# Fitting a minibinder to an archaeal nuclease-like domain

An arginine stands on a helix of this target, with a second arginine beside it and lysines close by. That positive patch belongs to a Phage-Barnase-EndoU-ColicinE5/D-RelE like nuclease 2 domain-containing protein from Candidatus Pacearchaeota. A script tried swaps in a 78-residue minibinder against it, each time starting from the best design so far, the current lead. All structures and binding effects here were computed, not measured.

Target sequence: MKDSSKEVKELINHYKEKGIVFGKEINFIIKRIELSKENIEKEIFTCKNLYFTDKQAKDNEVRYVLYFIYTHKRGRQYVLTFRDNNIRIITAFPLGRRTIKKYKKKGLNI

Starting binder: MYSPRTREALEDIAFMLRANARYGNLGMTPEEIVDNVFDVYEDVDDGELREEIKREARERKGESMKEIVRFFRERYLA

This is the structural model for those sequences.
Amino acid sequence: MKDSSKEVKELINHYKEKGIVFGKEINFIIKRIELSKENIEKEIFTCKNLYFTDKQAKDNEVRYVLYFIYTHKRGRQYVLTFRDNNIRIITAFPLGRRTIKKYKKKGLNI
Amino acid sequence: MYSPRTREALEDIAFMLRANARYGNLGMTPEEIVDNVFDVYEDVDDGELREEIKREARERKGESMKEIVRFFRERYLA
Repeated sequence: MKDSSKEVKELINHYKEKGIVFGKEINFIIKRIELSKENIEKEIFTCKNLYFTDKQAKDNEVRYVLYFIYTHKRGRQYVLTFRDNNIRIITAFPLGRRTIKKYKKKGLNI
Repeated sequence: MYSPRTREALEDIAFMLRANARYGNLGMTPEEIVDNVFDVYEDVDDGELREEIKREARERKGESMKEIVRFFRERYLA
């Protein structure tokens, strides 16, 4: 599985001036994880802790699943699309230690 | 029947399963989703419950993700 982090970083940088559009489903996750939209935007724009990105095609749309890792047992996944010159966050989930271990290894060579 | 914290974990499993069905691939199988959520909710990780849910997912391998989500909600969140 190829790491698409370089590609998604370029797309994020290209479209960041128009901000981020949040999907309806992310509101559920934001409430659960108590993270502000502003902190999510900062994380996406900087990609500081991004370790791996899976690129997917579905329904004539390309989606990116971004894996952010903070500690051996804290991480977050975002699902993004790029549409109408906007960054759109479809959904997000917290990551547990087994998922983190899997994707931390995949992202080390980028 | 379940504690509020355990019910949160079960709702998160259902939410991730539905997202997988709807958006096509989050990089995790149903079994991996269950493990991921209980790793996040480690304070209520009940090994017996976790393995029961994973066994249910394995036994339903031939079913669509939508059918698995419906079964999960009926069985654990009704």

In the starting model, the binder's first helix lay against the target's E25, F28, R32 and F93. A loop ran past the target's Q56 and Y103, and the second helix followed its stretch from P94 to K102, which includes that arginine, R98.

## 1. D35N+D39S+E42K

All these binder acids formed salt bridges: D35 with the target's R98, D39 with its R97 and R98, and E42 with its K73. In the variant, the predicted bond with the target was far weaker than in the current lead. No reliable pose emerged. Removing acids and adding a lysine probably spoiled the charge match with this positive surface.

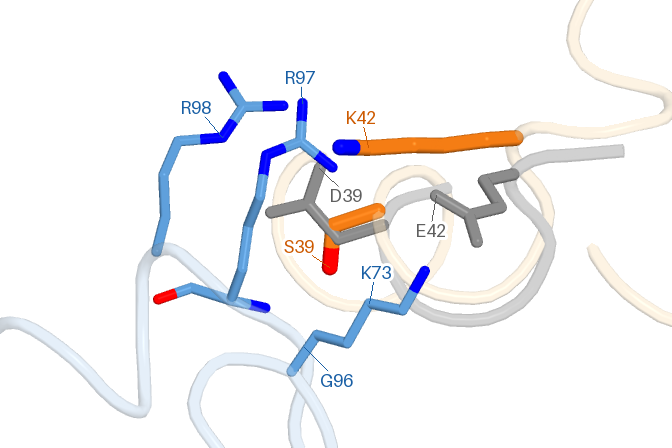
D39S and E42K laid onto the earlier pose near the target's K73, R97 and R98, with old side chains gray, new ones orange and target residues blue. In every panel, a dashed line is a polar contact in that particular model; some don't hold up in repeat predictions, and the text doesn't count them.

## 2. N36D+V40L

The binder's N36 hydrogen-bonded to the target's T99 and the backbone of P94 and G96, while V40 rested on P94 and L95. In the model, the swaps appeared to impair binding severely. D36 found other hydrogen bonds but lost the one to P94, and D39 let go of the target's R98. Aspartate cannot donate a hydrogen bond as asparagine does, which may matter here, though the larger L40 could share the blame.

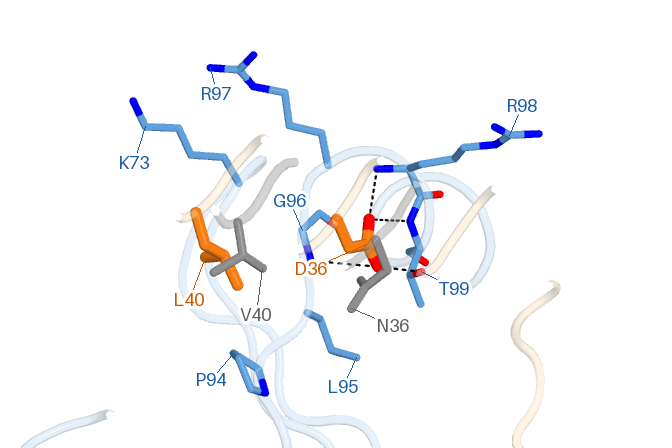
N36D and V40L beside the target's P94 to T99.

## 3. D12E+R18E+D39Q

The binder's D12 paired with the target's R32, R18 with its E25, and D39 with its R97 and R98. Our model suggested that these swaps greatly hindered recognition. E12 kept its salt bridge, but E18 had no lasting partner, and Q39 made backbone hydrogen bonds without any charge pairing. Lost salt bridges on both helices were a plausible cause.

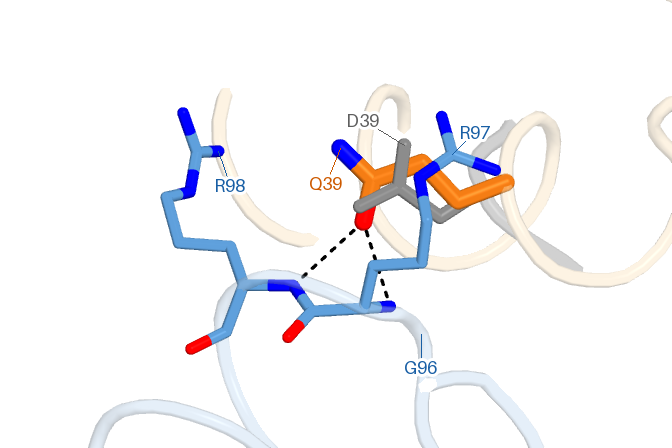
D39Q with the target's G96, R97 and R98.

## 4. D39G+E42N

The binder's D39 and E42 faced the target's R97, R98 and K73. The swaps left the predicted hold much looser. Both new residues only grazed the target, and a new bridge from the binder's D45 to the target's R98 did not compensate. Besides removing charge, glycine may have destabilized the helix.

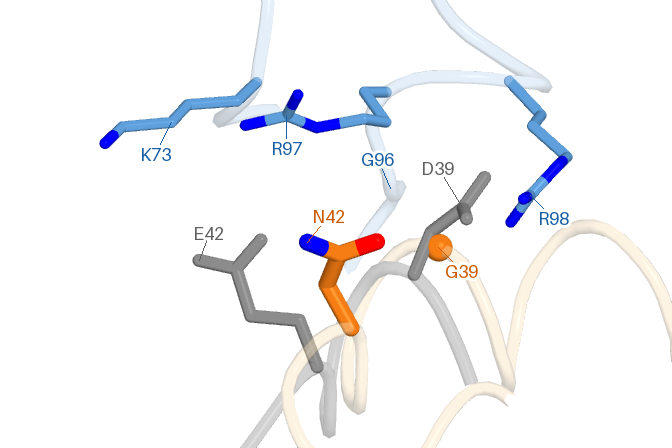
D39G and E42N near the target's K73, R97 and R98.

## 5. F15I+M28K+Y41F

The binder's F15 nestled among the target's E25, F28, I29 and F93, M28 lay on its T99, and Y41 hydrogen-bonded to its R32. According to the prediction, the variant bound far worse than the current lead. I15 reached only the target's F28, K28 made no stable contact, and F41 touched R32 but lacked the hydroxyl to bond with it. Any of these losses could have contributed.

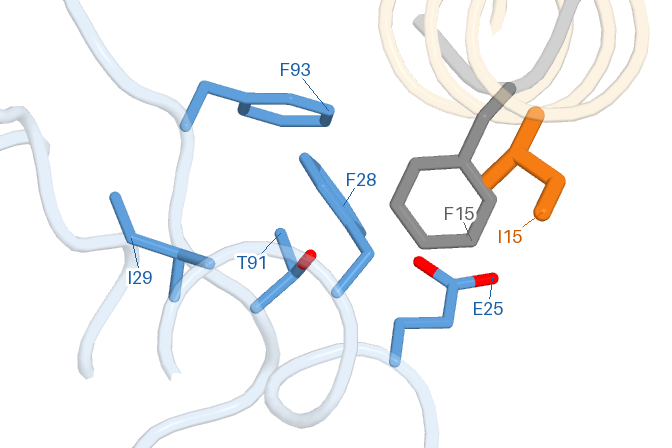
F15I among the target's E25, F28, I29 and F93.

## 6. N25S+N36Y

The binder's N25 made a backbone hydrogen bond with the target's Q56, and N36 bonded to its P94, G96 and T99. Introducing the swaps was expected to lower binding sharply. The model could not place the binder with confidence. Tyrosine may be too bulky for a spot so close to the target's backbone, although N25S was not tested separately.

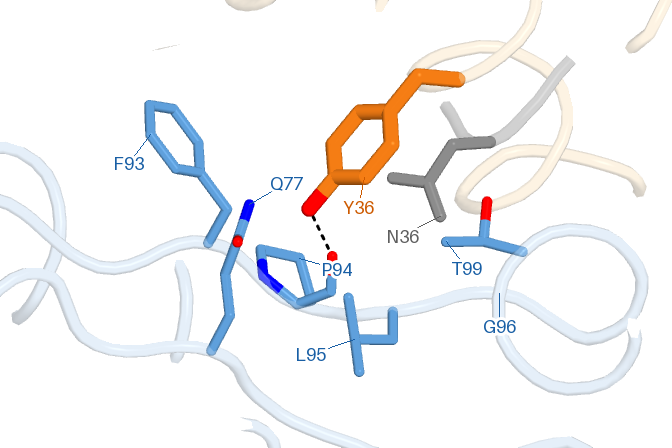
N36Y near the target's F93, P94, L95, G96 and T99.

## 7. E8Q+F15V

The binder's E8 leaned on the target's R32 and made a backbone hydrogen bond with it, while F15 sat against F28 and its neighbours. The variant's predicted bond was about as strong as the current lead's, so the starting design stayed. Q8 still touched the target's R32, and V15 met its F28 and F93. A ring at position 15 seemed dispensable, casting suspicion on the other swaps in variant 5.

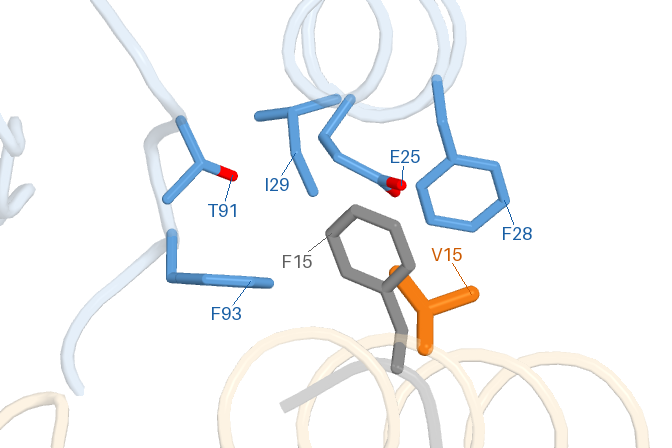
F15V among the target's E25, F28, I29 and F93.

## 8. E11Q+R50D

The binder's E11 had no steady partner, and R50 sat near the like-charged R98 of the target. The pair appeared to impair modelled binding badly. Q11 merely brushed the target's R32, and D50 made no lasting contact. Removing a repulsion might have been expected to help, and the contacts do not explain the drop.

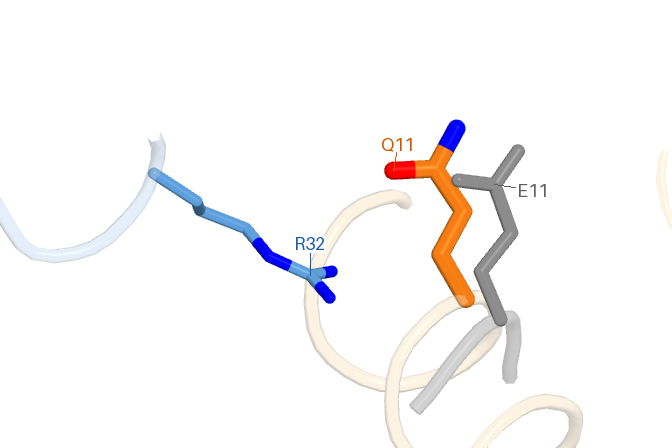
E11Q beside the target's R32.

## 9. N36S+R70D

The binder's N36 was bonded to the target's P94, G96 and T99, whereas R70 lay off the interface. Our model suggested that the swaps strongly hindered recognition. S36 kept the bonds to G96 and T99 but missed P94, and the binder's E42 lost the target's K73. Serine may be too short to replace the amide, though an indirect effect of R70D remained possible.

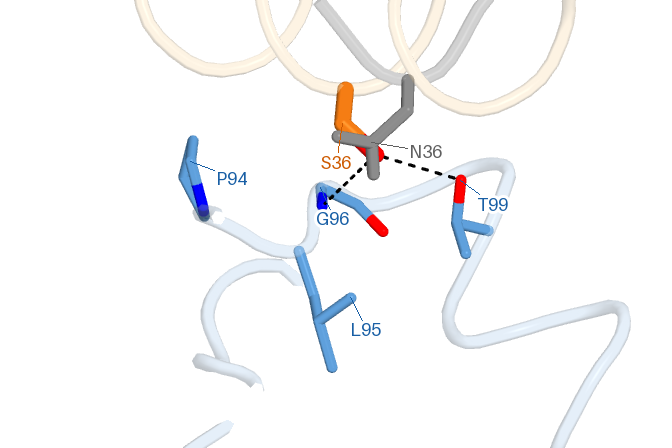
N36S with the target's P94, L95, G96 and T99.

## 10. R50Y+E67A+A78Q

The binder's R50 faced the positive charge of the target's R98, while E67 and A78 had no steady target contacts. The swaps left the predicted hold tighter, and this variant became the current lead. Y50 hydrogen-bonded to the target's R98, although D39 lost touch with R97. Trading repulsion for a hydrogen bond is the likeliest explanation, since A67 and Q78 remained off the interface, but R50Y was never tried alone.

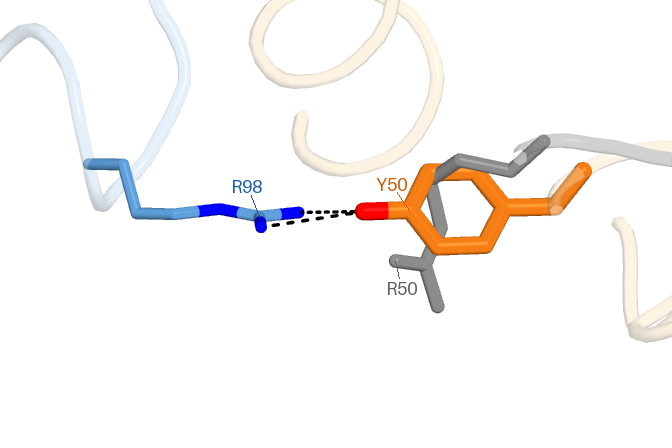
R50Y beside the target's R98.

## 11. F15Y+E32D

The binder's F15 packed against the target's E25, F28, I29 and F93, and E32 paired with its K102. According to the prediction, the variant bound much like the current lead, which was retained. Y15 preserved the packing and added hydrogen bonds to the target's T91 and E25 backbone, while the shorter D32 lost its salt bridge. Either both changes mattered little or they cancelled out.

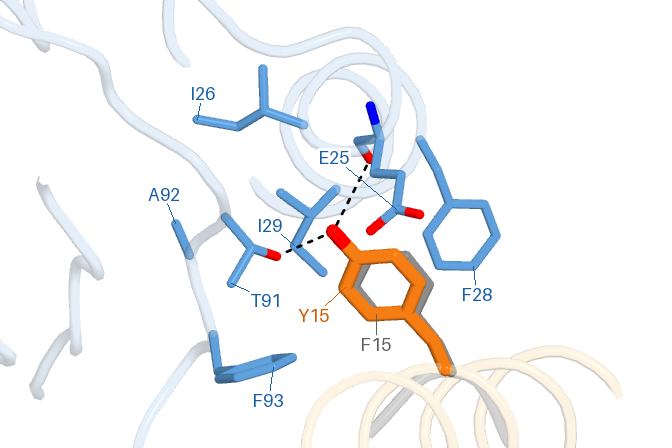
F15Y among the target's E25, F28, I29, T91 and F93.

## 12. D39W+Y41Q

The binder's D39 gripped the target's R98 through a salt bridge and a backbone hydrogen bond, and Y41 bonded to its R32. Introducing the swaps was predicted to lower binding drastically. No dependable pose was found. Tryptophan brings bulk and no charge, so it plausibly fitted poorly against the arginine, with Y41Q perhaps adding to the loss.

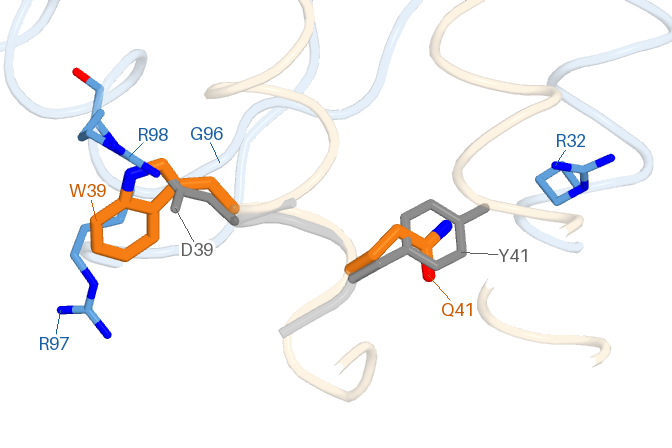
D39W and Y41Q laid onto the earlier pose near the target's R32, R97 and R98.

## 13. E8Q+Q78A

The binder's E8 touched the target's R32, and Q78, now returned to alanine, had no steady contact. The predicted bond was roughly as strong as in the current lead, and neither swap was kept. Q8 again rested on the target's R32 without the backbone hydrogen bond. The result suggested that A78Q had added little in variant 10.

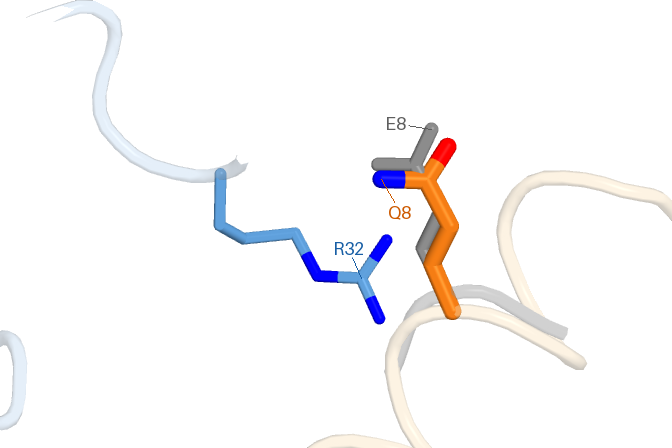
E8Q beside the target's R32.

## 14. D12E+N36T

The binder's D12 paired with the target's R32, and N36 bonded to its T99 and the backbone of P94 and G96. In the model, the swaps appeared to impair binding. E12 held its salt bridge, but T36 lost the backbone bonds while keeping the one to T99. Like the other replacements with a pose to inspect, threonine failed to bond to P94, hinting that asparagine's amide suits this spot.

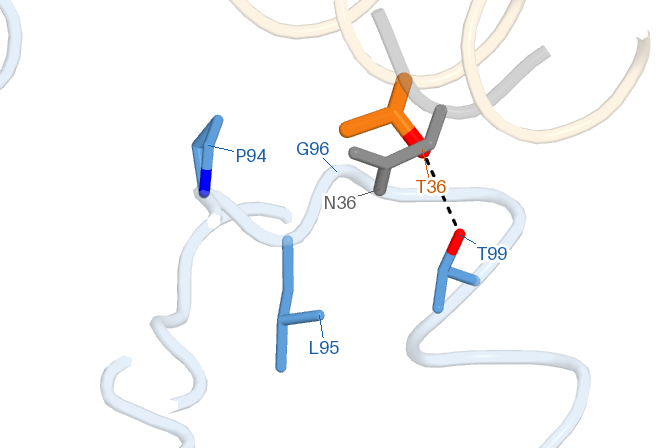
N36T with the target's P94, L95, G96 and T99.

## 15. N20L+D45N

Neither N20, in the binder's first helix, nor D45, in a loop, had a steady target contact. Our model suggested that the swaps enhanced recognition, and the variant became the current lead. Both new residues also stayed off the interface, so the contacts do not account for the gain. Leucine favors helices more than asparagine does and may have steadied the fold.

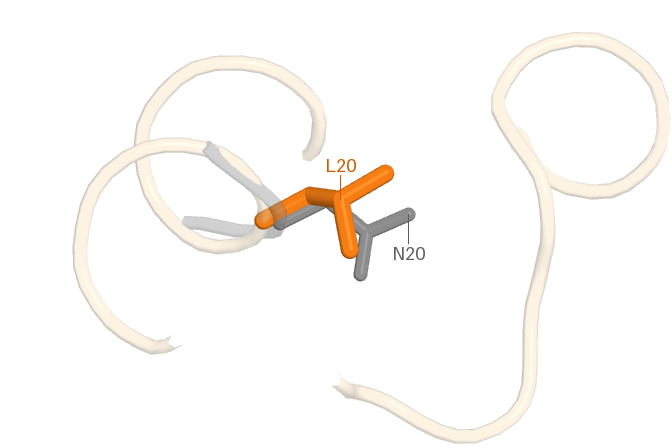
N20L, with no target residue close enough to draw.

## 16. A9L+G47P+I68L

The binder's A9, G47 and I68 all lay in helices without lasting target contacts. The swaps left the predicted hold about as it was, and the current lead stood. None of the new side chains engaged the target, and only small adjustments appeared around its R32, which probably explains the lack of effect.

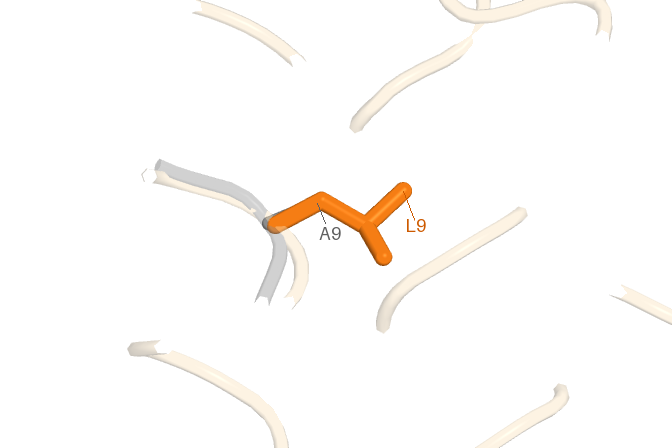
A9L, with no target residue close enough to draw.

## 17. N25H+E32Q+D39V

The binder's N25 lay against the target's Q56 and hydrogen-bonded to it, E32 paired with its K102, and D39 with its R98. According to the prediction, the variant bound far worse than the current lead. The pose was too uncertain to read. Because the K102 bridge had been lost without evident harm in variant 11, D39V and N25H were the stronger suspects.

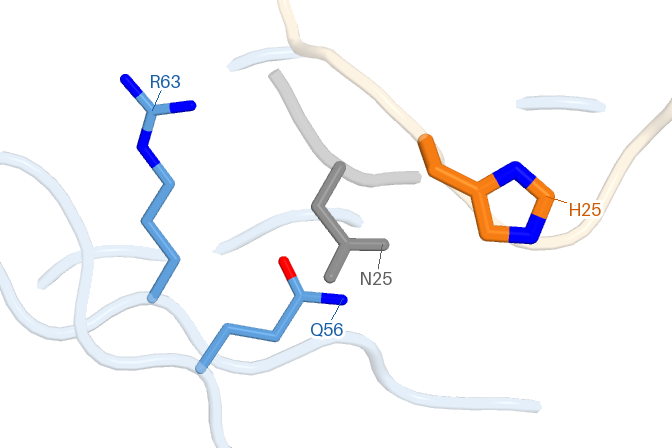
N25H near the target's Q56 and R63.

## 18. M16L+L26G+G27F

The binder's M16 and L26 rested on the target's F93, while L26 and G27 made backbone hydrogen bonds with its Q77 and Y103, respectively. Introducing the swaps was expected to lower binding. L16 stayed on F93, and F27 spread across the target's M1, F52, D54, Y103 and K106. However, G26 lost leucine's contacts, and N25 loosened on the target's Q56. The new packing apparently could not make up for the disturbed loop.

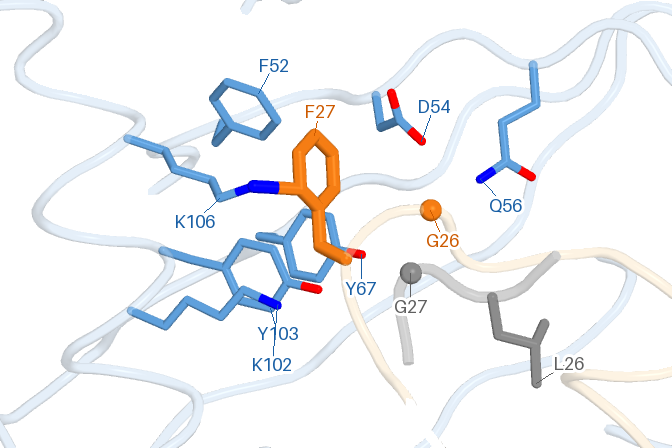
G27F and L26G near the target's F52, D54, Q56, Y103 and K106.

## 19. E11R+Y41S

In the current lead, the binder's E11 formed a salt bridge with the target's R32, and Y41 hydrogen-bonded to the same arginine. The variant's predicted bond was weaker. R11 found no stable partner and S41 scarcely reached the target, though E8 picked up a salt bridge to R32. Charge reversal and a shorter side chain probably both left that arginine less well held.

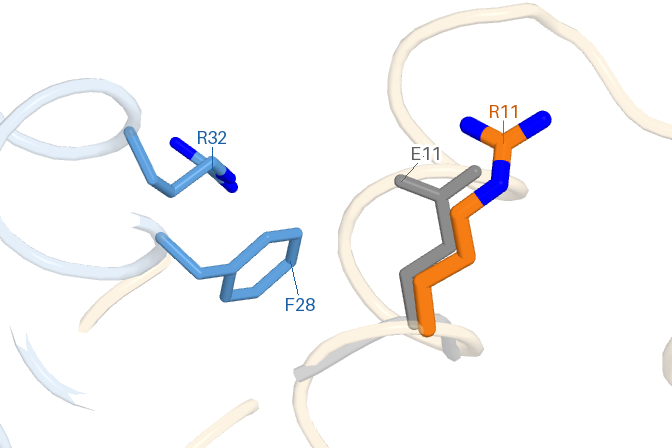
E11R near the target's F28 and R32.

## What this target wants

The best design overall was variant 15, carrying R50Y+E67A+A78Q and N20L+D45N. It had a confidently modelled interface and was predicted to bind better than the start.

Final binder: MYSPRTREALEDIAFMLRALARYGNLGMTPEEIVDNVFDVYEDVNDGELYEEIKREARERKGESMKAIVRFFRERYLQ

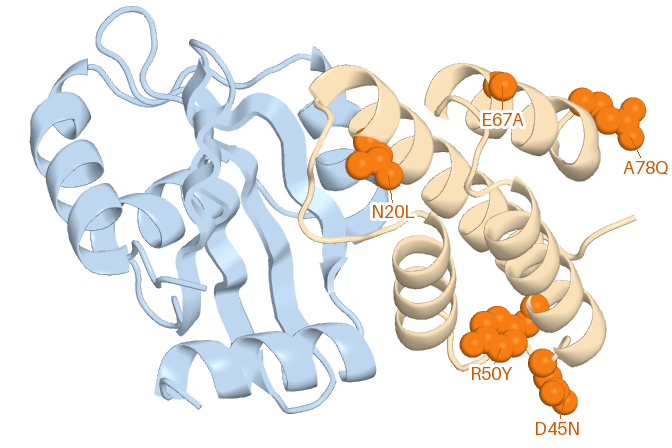
The final complex, with the target pale blue, the binder pale orange and side chains that differ from the start as orange spheres.

Swaps always came in groups, so advice on single positions is inference. The predictions favor acids facing the target's positive patch, especially the binder's D39, alongside D35 at R98 and E42 at K73. Every variant that replaced D39 fared far worse. At binder position 50, they favor a neutral hydrogen-bonding tyrosine next to the target's R98, and an acid there brought no rescue.

They also favor asparagine at binder position 36, whose amide fits the target's backbone at P94 and G96. Around the target's R32, they favor keeping the binder's E11, D12 and Y41. The loop did best with N25, L26 and G27 intact, with L26 joining M16 on the target's F93.

There was more freedom at binder position 15, which accepted phenylalanine, tyrosine or valine against the target's F28, and at positions 8 and 32, which tolerated glutamine and aspartate, respectively. Away from the interface, L20 and N45 were favored together. The changes to avoid, by these predictions, are stripping acids from beside the target's R98, placing positive charge against its R32, and forcing bulky rings into binder positions 36 or 39.